Side-chain edits to a nanobody against a sugar fermentation stimulation protein domain

Target, a bacterial sugar fermentation stimulation protein C-terminal domain-containing protein (possibly just one domain): MRELLCRGKNCTLVENGIALFPDAVTARGLKHLVDFQQEIKGGHRAVMFYLIQRMDAEVFSPADMIDSAYSMELRKAVDNGLEILAYDVYLDLNKIYLNRKLPVRL

Starting nanobody: QVQLQESGGGLVQAGGSLRLSCAASGSFFVIIMDGWYRQAPGKQRELVAVILDDRTQYADSVKGRFTISRDNAKNTVYLQMDSLRPEDTAVYYCNAYILDYELREYWGQGTQVTVSS

Folding the sequences together gives this model.
Amino acid sequence: MRELLCRGKNCTLVENGIALFPDAVTARGLKHLVDFQQEIKGGHRAVMFYLIQRMDAEVFSPADMIDSAYSMELRKAVDNGLEILAYDVYLDLNKIYLNRKLPVRL
Amino acid sequence: QVQLQESGGGLVQAGGSLRLSCAASGSFFVIIMDGWYRQAPGKQRELVAVILDDRTQYADSVKGRFTISRDNAKNTVYLQMDSLRPEDTAVYYCNAYILDYELREYWGQGTQVTVSS
Repeated sequence: MRELLCRGKNCTLVENGIALFPDAVTARGLKHLVDFQQEIKGGHRAVMFYLIQRMDAEVFSPADMIDSAYSMELRKAVDNGLEILAYDVYLDLNKIYLNRKLPVRL
Repeated sequence: QVQLQESGGGLVQAGGSLRLSCAASGSFFVIIMDGWYRQAPGKQRELVAVILDDRTQYADSVKGRFTISRDNAKNTVYLQMDSLRPEDTAVYYCNAYILDYELREYWGQGTQVTVSS
């Protein structure tokens, strides 16, 4: 049976208007990318959903300078059919909602 | 197409309880975030509660009295409303960000909650 698989990642690091993930080397995050590529080979649709916990970002990119293995695997996964979405999240004392879709720059 | 259907509204005396449900139906979709809004006559629609993954947030006016929860197997979000007050009277709407072909925001048609004194 074909399925839609989705993993969310909270992203809090923003530098010069660029939301970046991860903020530290992430072996678990890397494994998720590898696993998704296997699911895609099995005929499933897979989406990485980056939830940007800041309102000061204009674009999302993988954090090449922090975790190059993650960044390389993300680009490979996208080449193999992984979809990426990035949205910033409006957050104040009384509200949380998805604000807008950010461009993804790989 | 994904559709949202609210249920569980009605008339209840102050101090009573109601549980609202909002079921998402369709095929090949994932709910990213959902919640409840309400609109009283002559007022703007306001957030009541939202659930994103395991994180919840509530309007100050309902905190401690209302509880949002989700049953992922049934694609259903719930609002347990306890210690109801007349000022909770409103049309309650479920809202969801749902990924199918693309991520979209969906609204239910609303369910009336009336709290009598």

The site was a stretch of target strands bearing Leu4, Cys6, Val47, Phe49, Leu85, Tyr87, Ile96 and Leu98, beside a loop running from Asp92 to Lys95. Numbering is sequential along each chain, not an antibody scheme, and all edits are in the binder. Every structure and effect here came from a computer prediction, and none was measured.

1. I32Y+L52P+R55N. Binder Ile32 had rested on target Phe49 and Leu52 on target Leu51, while Arg55 hydrogen-bonded to target Gln53. The variant was far less likely to bind, by the model. No reliable placement emerged, so crowding by tyrosine or backbone strain from proline were only guesses.

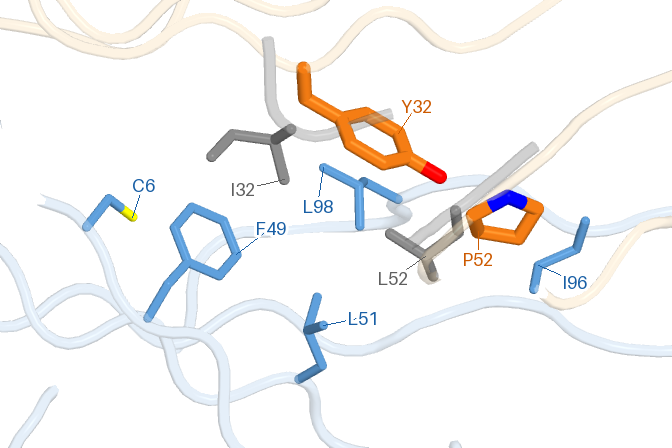
I32Y and L52P on the earlier pose near target Phe49 and Leu51, with old side chains gray, new ones orange and target residues blue. Throughout, dashed lines are the polar contacts of just the one model drawn; a bond that most other predictions lack is treated as absent in the text.

2. R55S+Y97T+D100E. These replaced the binder's link to target Gln53, a ring against target Leu98, and an aspartate whose backbone bonded to target Arg45. The set was predicted to be harmless but was not kept. Ser55 lost its contact and Thr97 only grazed the leucine, suggesting neither contact was essential. Glu100 retained the bond, as a main-chain interaction would allow.

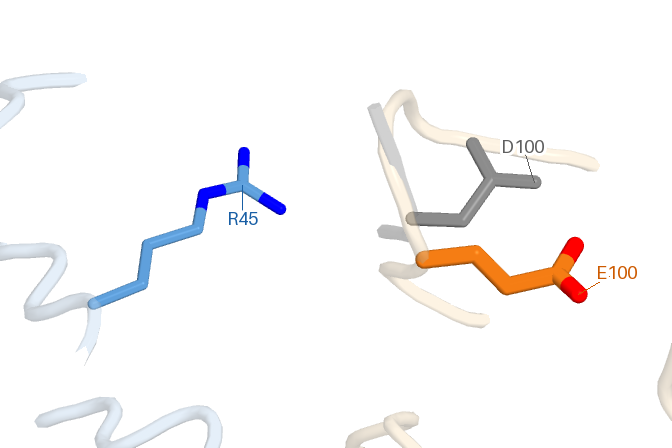
D100E beside target Arg45.

3. M33F+Y97V. Binder Met33 had spanned target Ile96, Tyr97 and Leu98, and the binder's own Tyr97 also met that leucine. A weaker binder was expected. Both replacements touched just the leucine; perhaps the rigid phenylalanine followed this strand less well than flexible methionine.

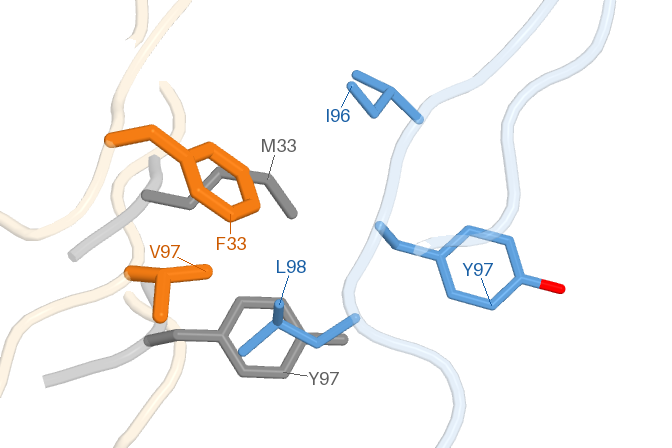
M33F and Y97V by target Ile96, Tyr97 and Leu98.

4. I32Q+L103Y. Binder Ile32 and Leu103 had shared target Phe49, with Leu103 also reaching target Tyr87. The pair was predicted to be very harmful. The model could not settle on a complex, possibly because polar groups suited this greasy patch poorly.

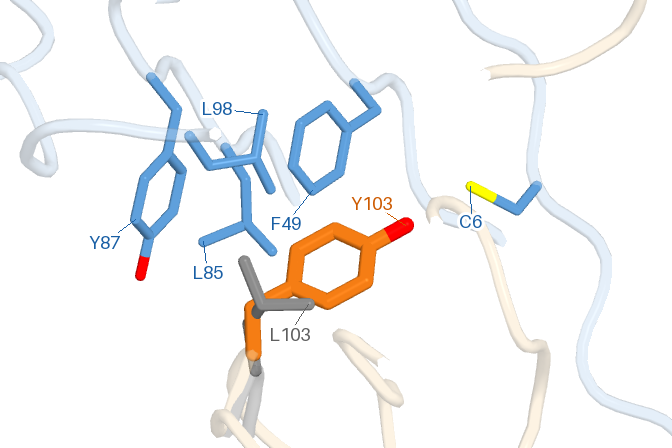
L103Y on the earlier pose, near target Phe49 and Tyr87.

5. F28S+M33G. Binder Phe28 had leaned on target Arg2, and Met33 on target residues 96 to 98. Predicted binding was essentially unchanged, and the starting design stayed. Ser28 hydrogen-bonded to the target's Arg2 backbone, and the Gly33 backbone to target Tyr97, which may have offset the lost bulk.

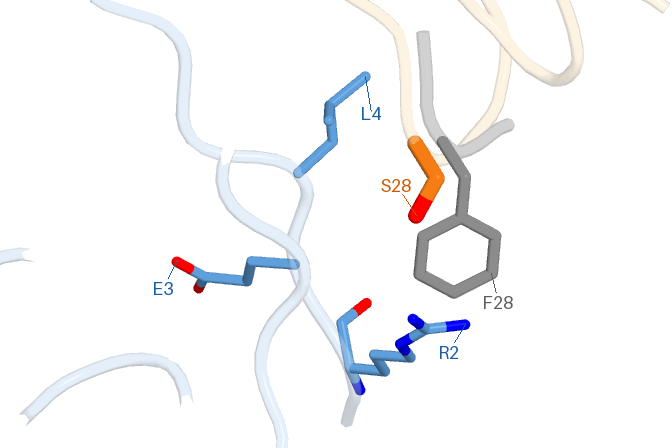
F28S near target Arg2, Glu3 and Leu4.

6. F28S+M33Q. The same binder residues, lying against target Arg2 and residues 96 to 98, were replaced. This variant was expected to be a stronger binder and became the working design. Ser28 bonded as before, while Gln33 lay along target Tyr97 and Leu98 and hydrogen-bonded to the latter's backbone. Only position 33 differed from variant 5, so glutamine outdid glycine here, probably by combining packing with a polar tip.

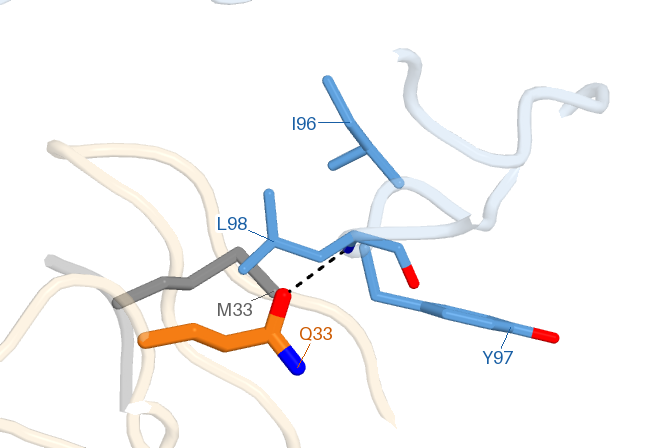
M33Q alongside target Ile96, Tyr97 and Leu98.

7. I32R+L52N+E102I. Binder Ile32 had touched target Phe49 and Leu98, Leu52 had touched target Leu51 and Tyr97, and Glu102 had no lasting partner. The model made binding much less likely. It gave no trustworthy arrangement, though burying a charge and an amide among hydrophobic residues would plausibly be costly.

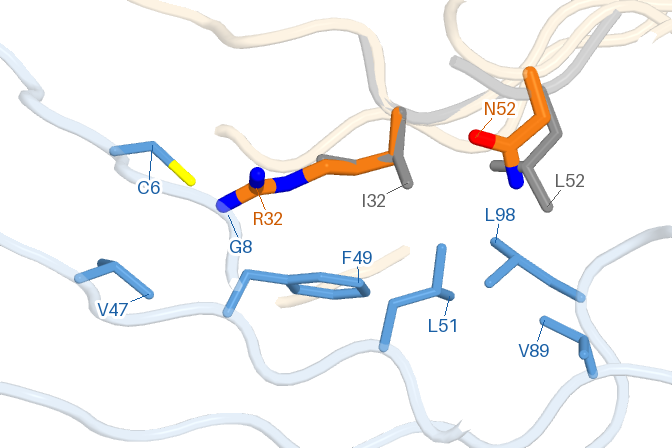
I32R and L52N on the earlier pose, near target Phe49, Leu51 and Leu98.

8. I32L+L52F+Y101S. Besides the hydrophobic contacts of binder Ile32 and Leu52, these involved Tyr101, whose backbone bonded to target Arg45. A much weaker binder was expected. Leu32 kept only target Phe49, Phe52 met target Asn10, Phe49 and Leu51, and Ser101 hardly reached the arginine. Binder Gln33 lost its hold too, hinting that the changed shapes disturbed the neighbouring fit.

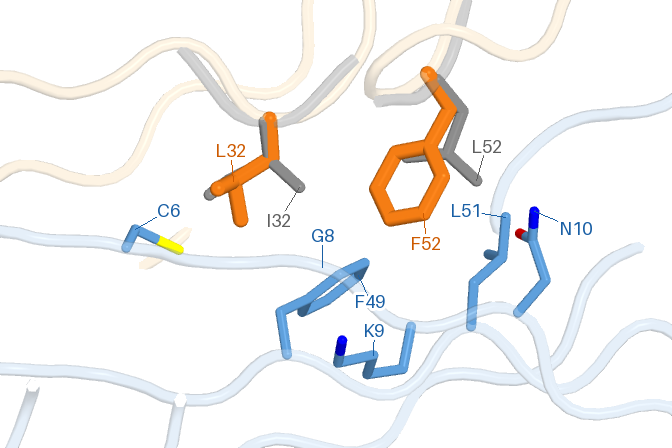
L52F and I32L near target Asn10, Phe49 and Leu51, with the old binder overlaid on the new pose.

9. D53P+L99P. Binder Asp53 had brushed target Asn10, while Leu99 nestled among target Leu4, Val47 and Leu85. The prolines were predicted to be severely harmful. No dependable complex appeared; they may have distorted the loops as well as removing the leucine's packing.

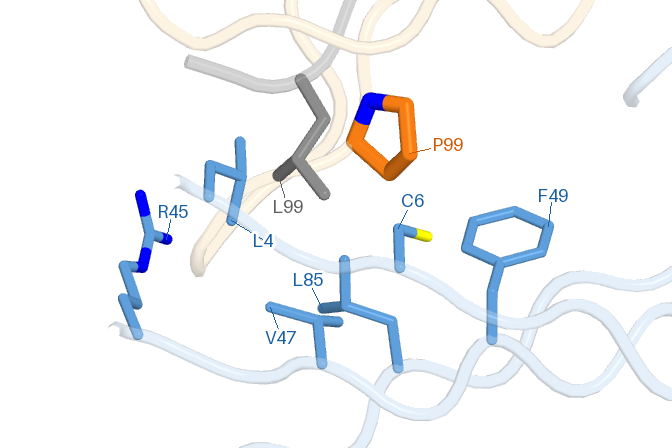
L99P on the earlier pose, among target Leu4, Val47 and Leu85.

10. L99G+D100S. Binder Leu99 had filled that same patch, next to Asp100's backbone bond to target Arg45. Binding became far less likely, by the model. The nanobody moved, and both new residues merely skimmed target Cys6, Phe49 or their neighbours, as if CDR3 had lost an anchor.

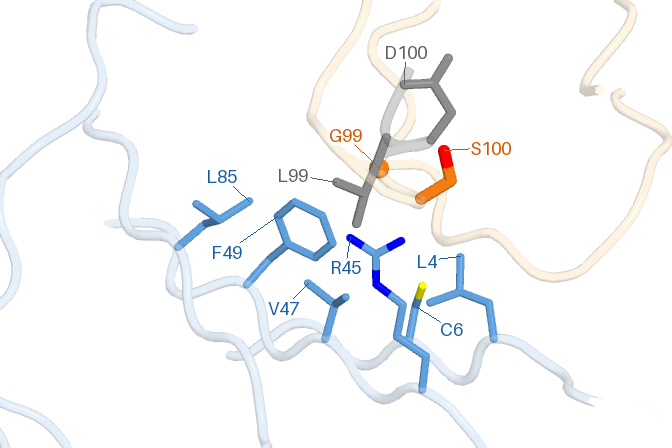
L99G and D100S near target Leu4, Arg45, Val47 and Leu85.

11. V30I+Q33F. Binder Val30 had sat against target Leu4 and Cys6, and Gln33 had bonded to the target's Leu98 backbone. The prediction was for a weaker binder. Ile30 kept valine's partners, and Phe33 covered target residues 96 to 98, but the nanobody shifted. Losing the hydrogen bond or adding bulk could have been responsible.

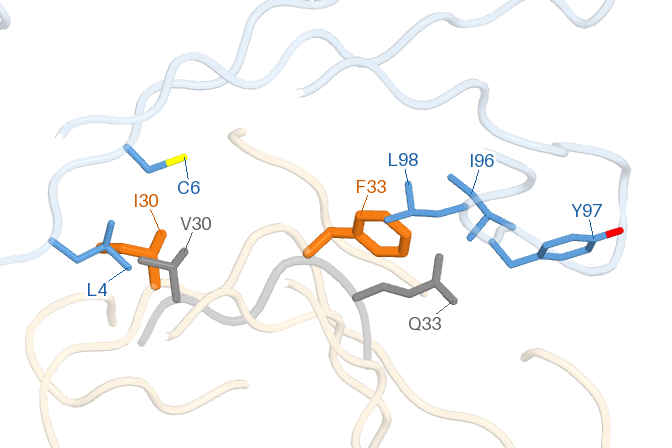
Q33F and V30I with target Leu4, Cys6, Tyr97 and Leu98.

12. V30I+I32M+Q57E. Binder Val30 and Ile32 had covered target Leu4, Cys6, Phe49 and Leu98; Gln57 had touched target Lys95 and bonded to the Ile96 backbone. Together the edits were predicted to be harmful. Ile30 held its contacts, and Met32 traded target Leu98 for Cys6. Glu57 lay along target residues 94 to 96 without the bond, perhaps because a carboxylate cannot donate one.

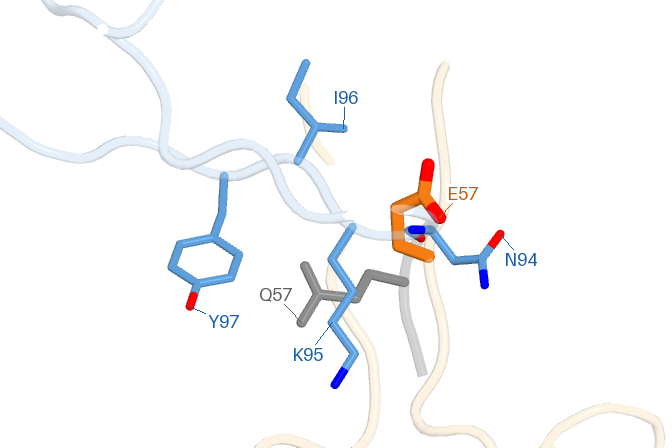
Q57E beside target Asn94, Lys95 and Ile96.

13. F29Y+V30E+Y97W. Binder Phe29 had grazed target Leu4, Val30 had met target Leu4 and Cys6, and Tyr97 target Leu98. This variant was less likely to bind, by the model. The new rings kept the old contacts, but Glu30 lost target Leu4, making its charge on a nonpolar surface a reasonable suspect.

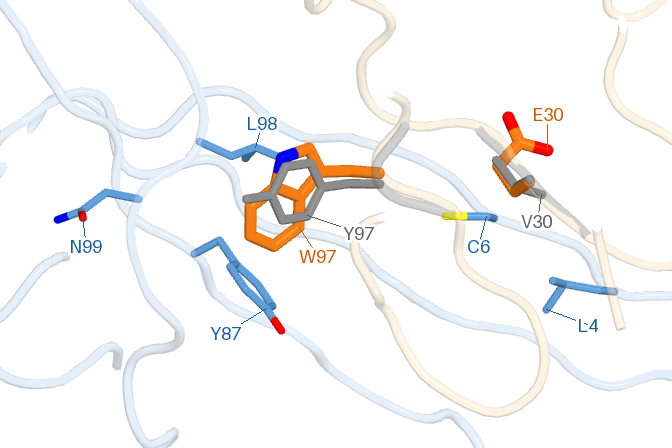
V30E and Y97W near target Leu4, Cys6 and Leu98.

14. L99D+Y101H+L103F. These binder positions had engaged the target's Leu4 patch, Arg45, and Phe49 with Tyr87, respectively. Weaker binding was expected. In a shifted complex, Asp99 hydrogen-bonded to target Tyr87 and formed a salt bridge with target Lys101, His101 disengaged, and Phe103 left target Phe49. The new polar links apparently did not repay the lost contacts.

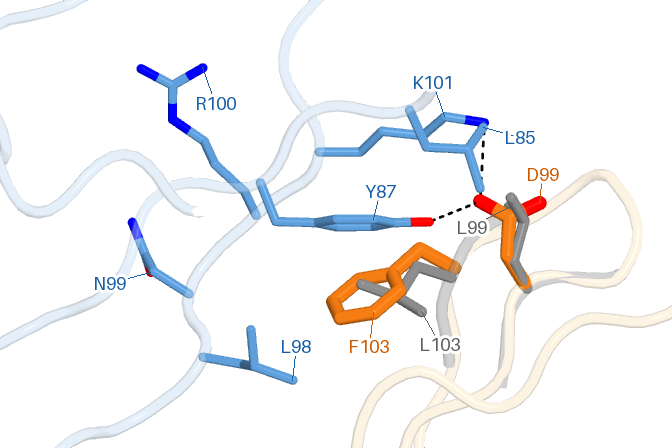
L99D and L103F near target Tyr87 and Lys101, with the old binder overlaid on the new pose.

15. Q33G+Q57R+Y97K. Binder Gln33 and Gln57 had bonded to the target backbone at Leu98 and Ile96, and Tyr97 had leaned on target Leu98. The combination was predicted to be helpful and became the working design. Gly33 and Lys97 made little contact, but Arg57 stretched across target Leu91 and residues 93 to 96, hydrogen-bonding to the Asp92 backbone. Its long stem and donor-rich tip likely suited that loop, though no variant isolated it.

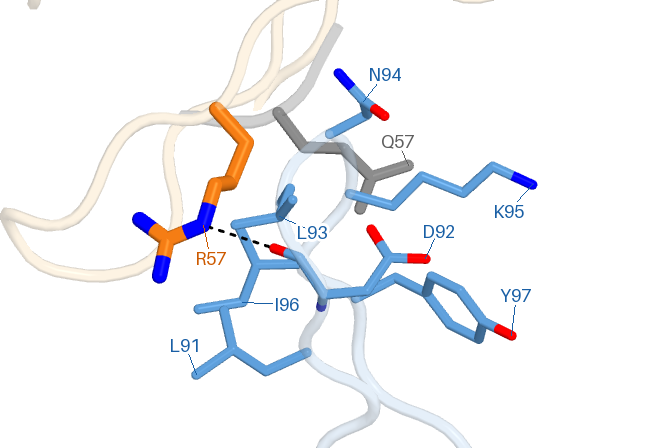
Q57R along target residues Leu91 to Tyr97.

16. V30I+G33Q. Binder Val30 had contacted target Leu4 and Cys6, while Gly33 had no stable partner. The model made this variant far less likely to bind. Ile30 kept those contacts and Gln33 regained its bond to the target's Leu98 backbone, but binder Arg57 lost target Leu91 and Leu93. Glutamine's earlier benefit may have depended on its surroundings, or isoleucine may have fitted badly.

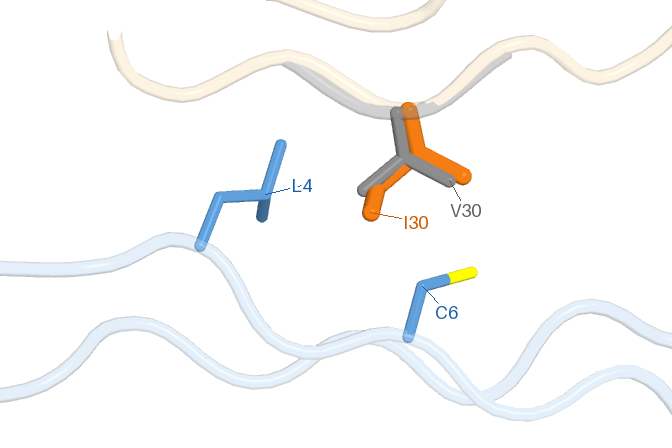
V30I against target Leu4 and Cys6.

17. D34N+R57K+D100G. Binder Asp34 had made no regular contact, Arg57 had spanned the target loop, and Asp100's backbone had bonded to target Arg45. A far weaker binder was expected. The nanobody sat differently: Asn34 grazed target Ile96, Lys57 kept only target Leu91 and Leu93, and Gly100 lost the bond. Lysine's smaller head or a floppier CDR3 might explain it.

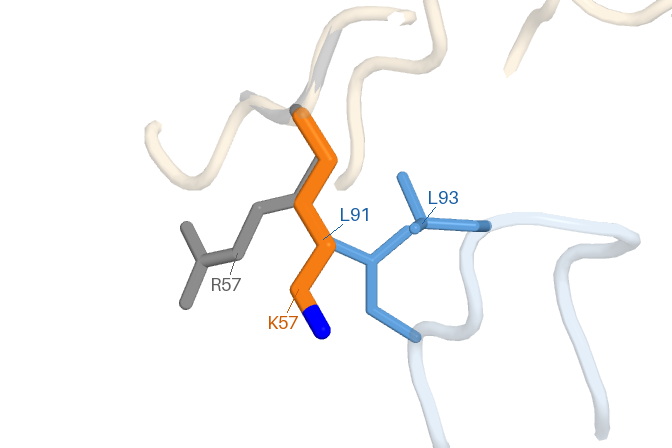
R57K by target Leu91 and Leu93, with the old binder overlaid on the new pose.

The best design was variant 15, carrying F28S+M33G+Q57R+Y97K relative to the start. It had a confidently modelled interface and was expected to be a much stronger binder: QVQLQESGGGLVQAGGSLRLSCAASGSSFVIIGDGWYRQAPGKQRELVAVILDDRTRYADSVKGRFTISRDNAKNTVYLQMDSLRPEDTAVYYCNAKILDYELREYWGQGTQVTVSS

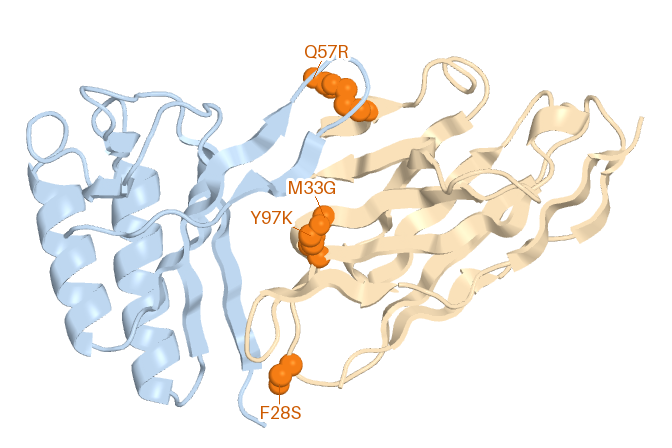
The final complex, with the target pale blue, the binder pale orange and side chains changed from the start as orange spheres.

The predictions favored aliphatic binder residues over the target's hydrophobic strands: Val30 on Leu4 and Cys6, Ile32 and Leu103 on Phe49, Leu99 among Leu4, Val47 and Leu85, and Leu52, finally against Val89, Ile96 and Leu98. Around these, they favored hydrogen bonds, with binder Arg57 gripping the target's Asp92 loop, Ser28 reaching the target's Arg2 backbone, and the main chain at binder positions 100 and 101 holding target Arg45. Binder positions 55 and 97 looked more forgiving, and position 33 took glycine or glutamine depending on context. Edits always came in groups, so individual blame was uncertain, but the predictions argued against charged, polar or bulkier replacements in the aliphatic core, even isoleucine at 30, as well as prolines in the contact loops and phenylalanine at 33.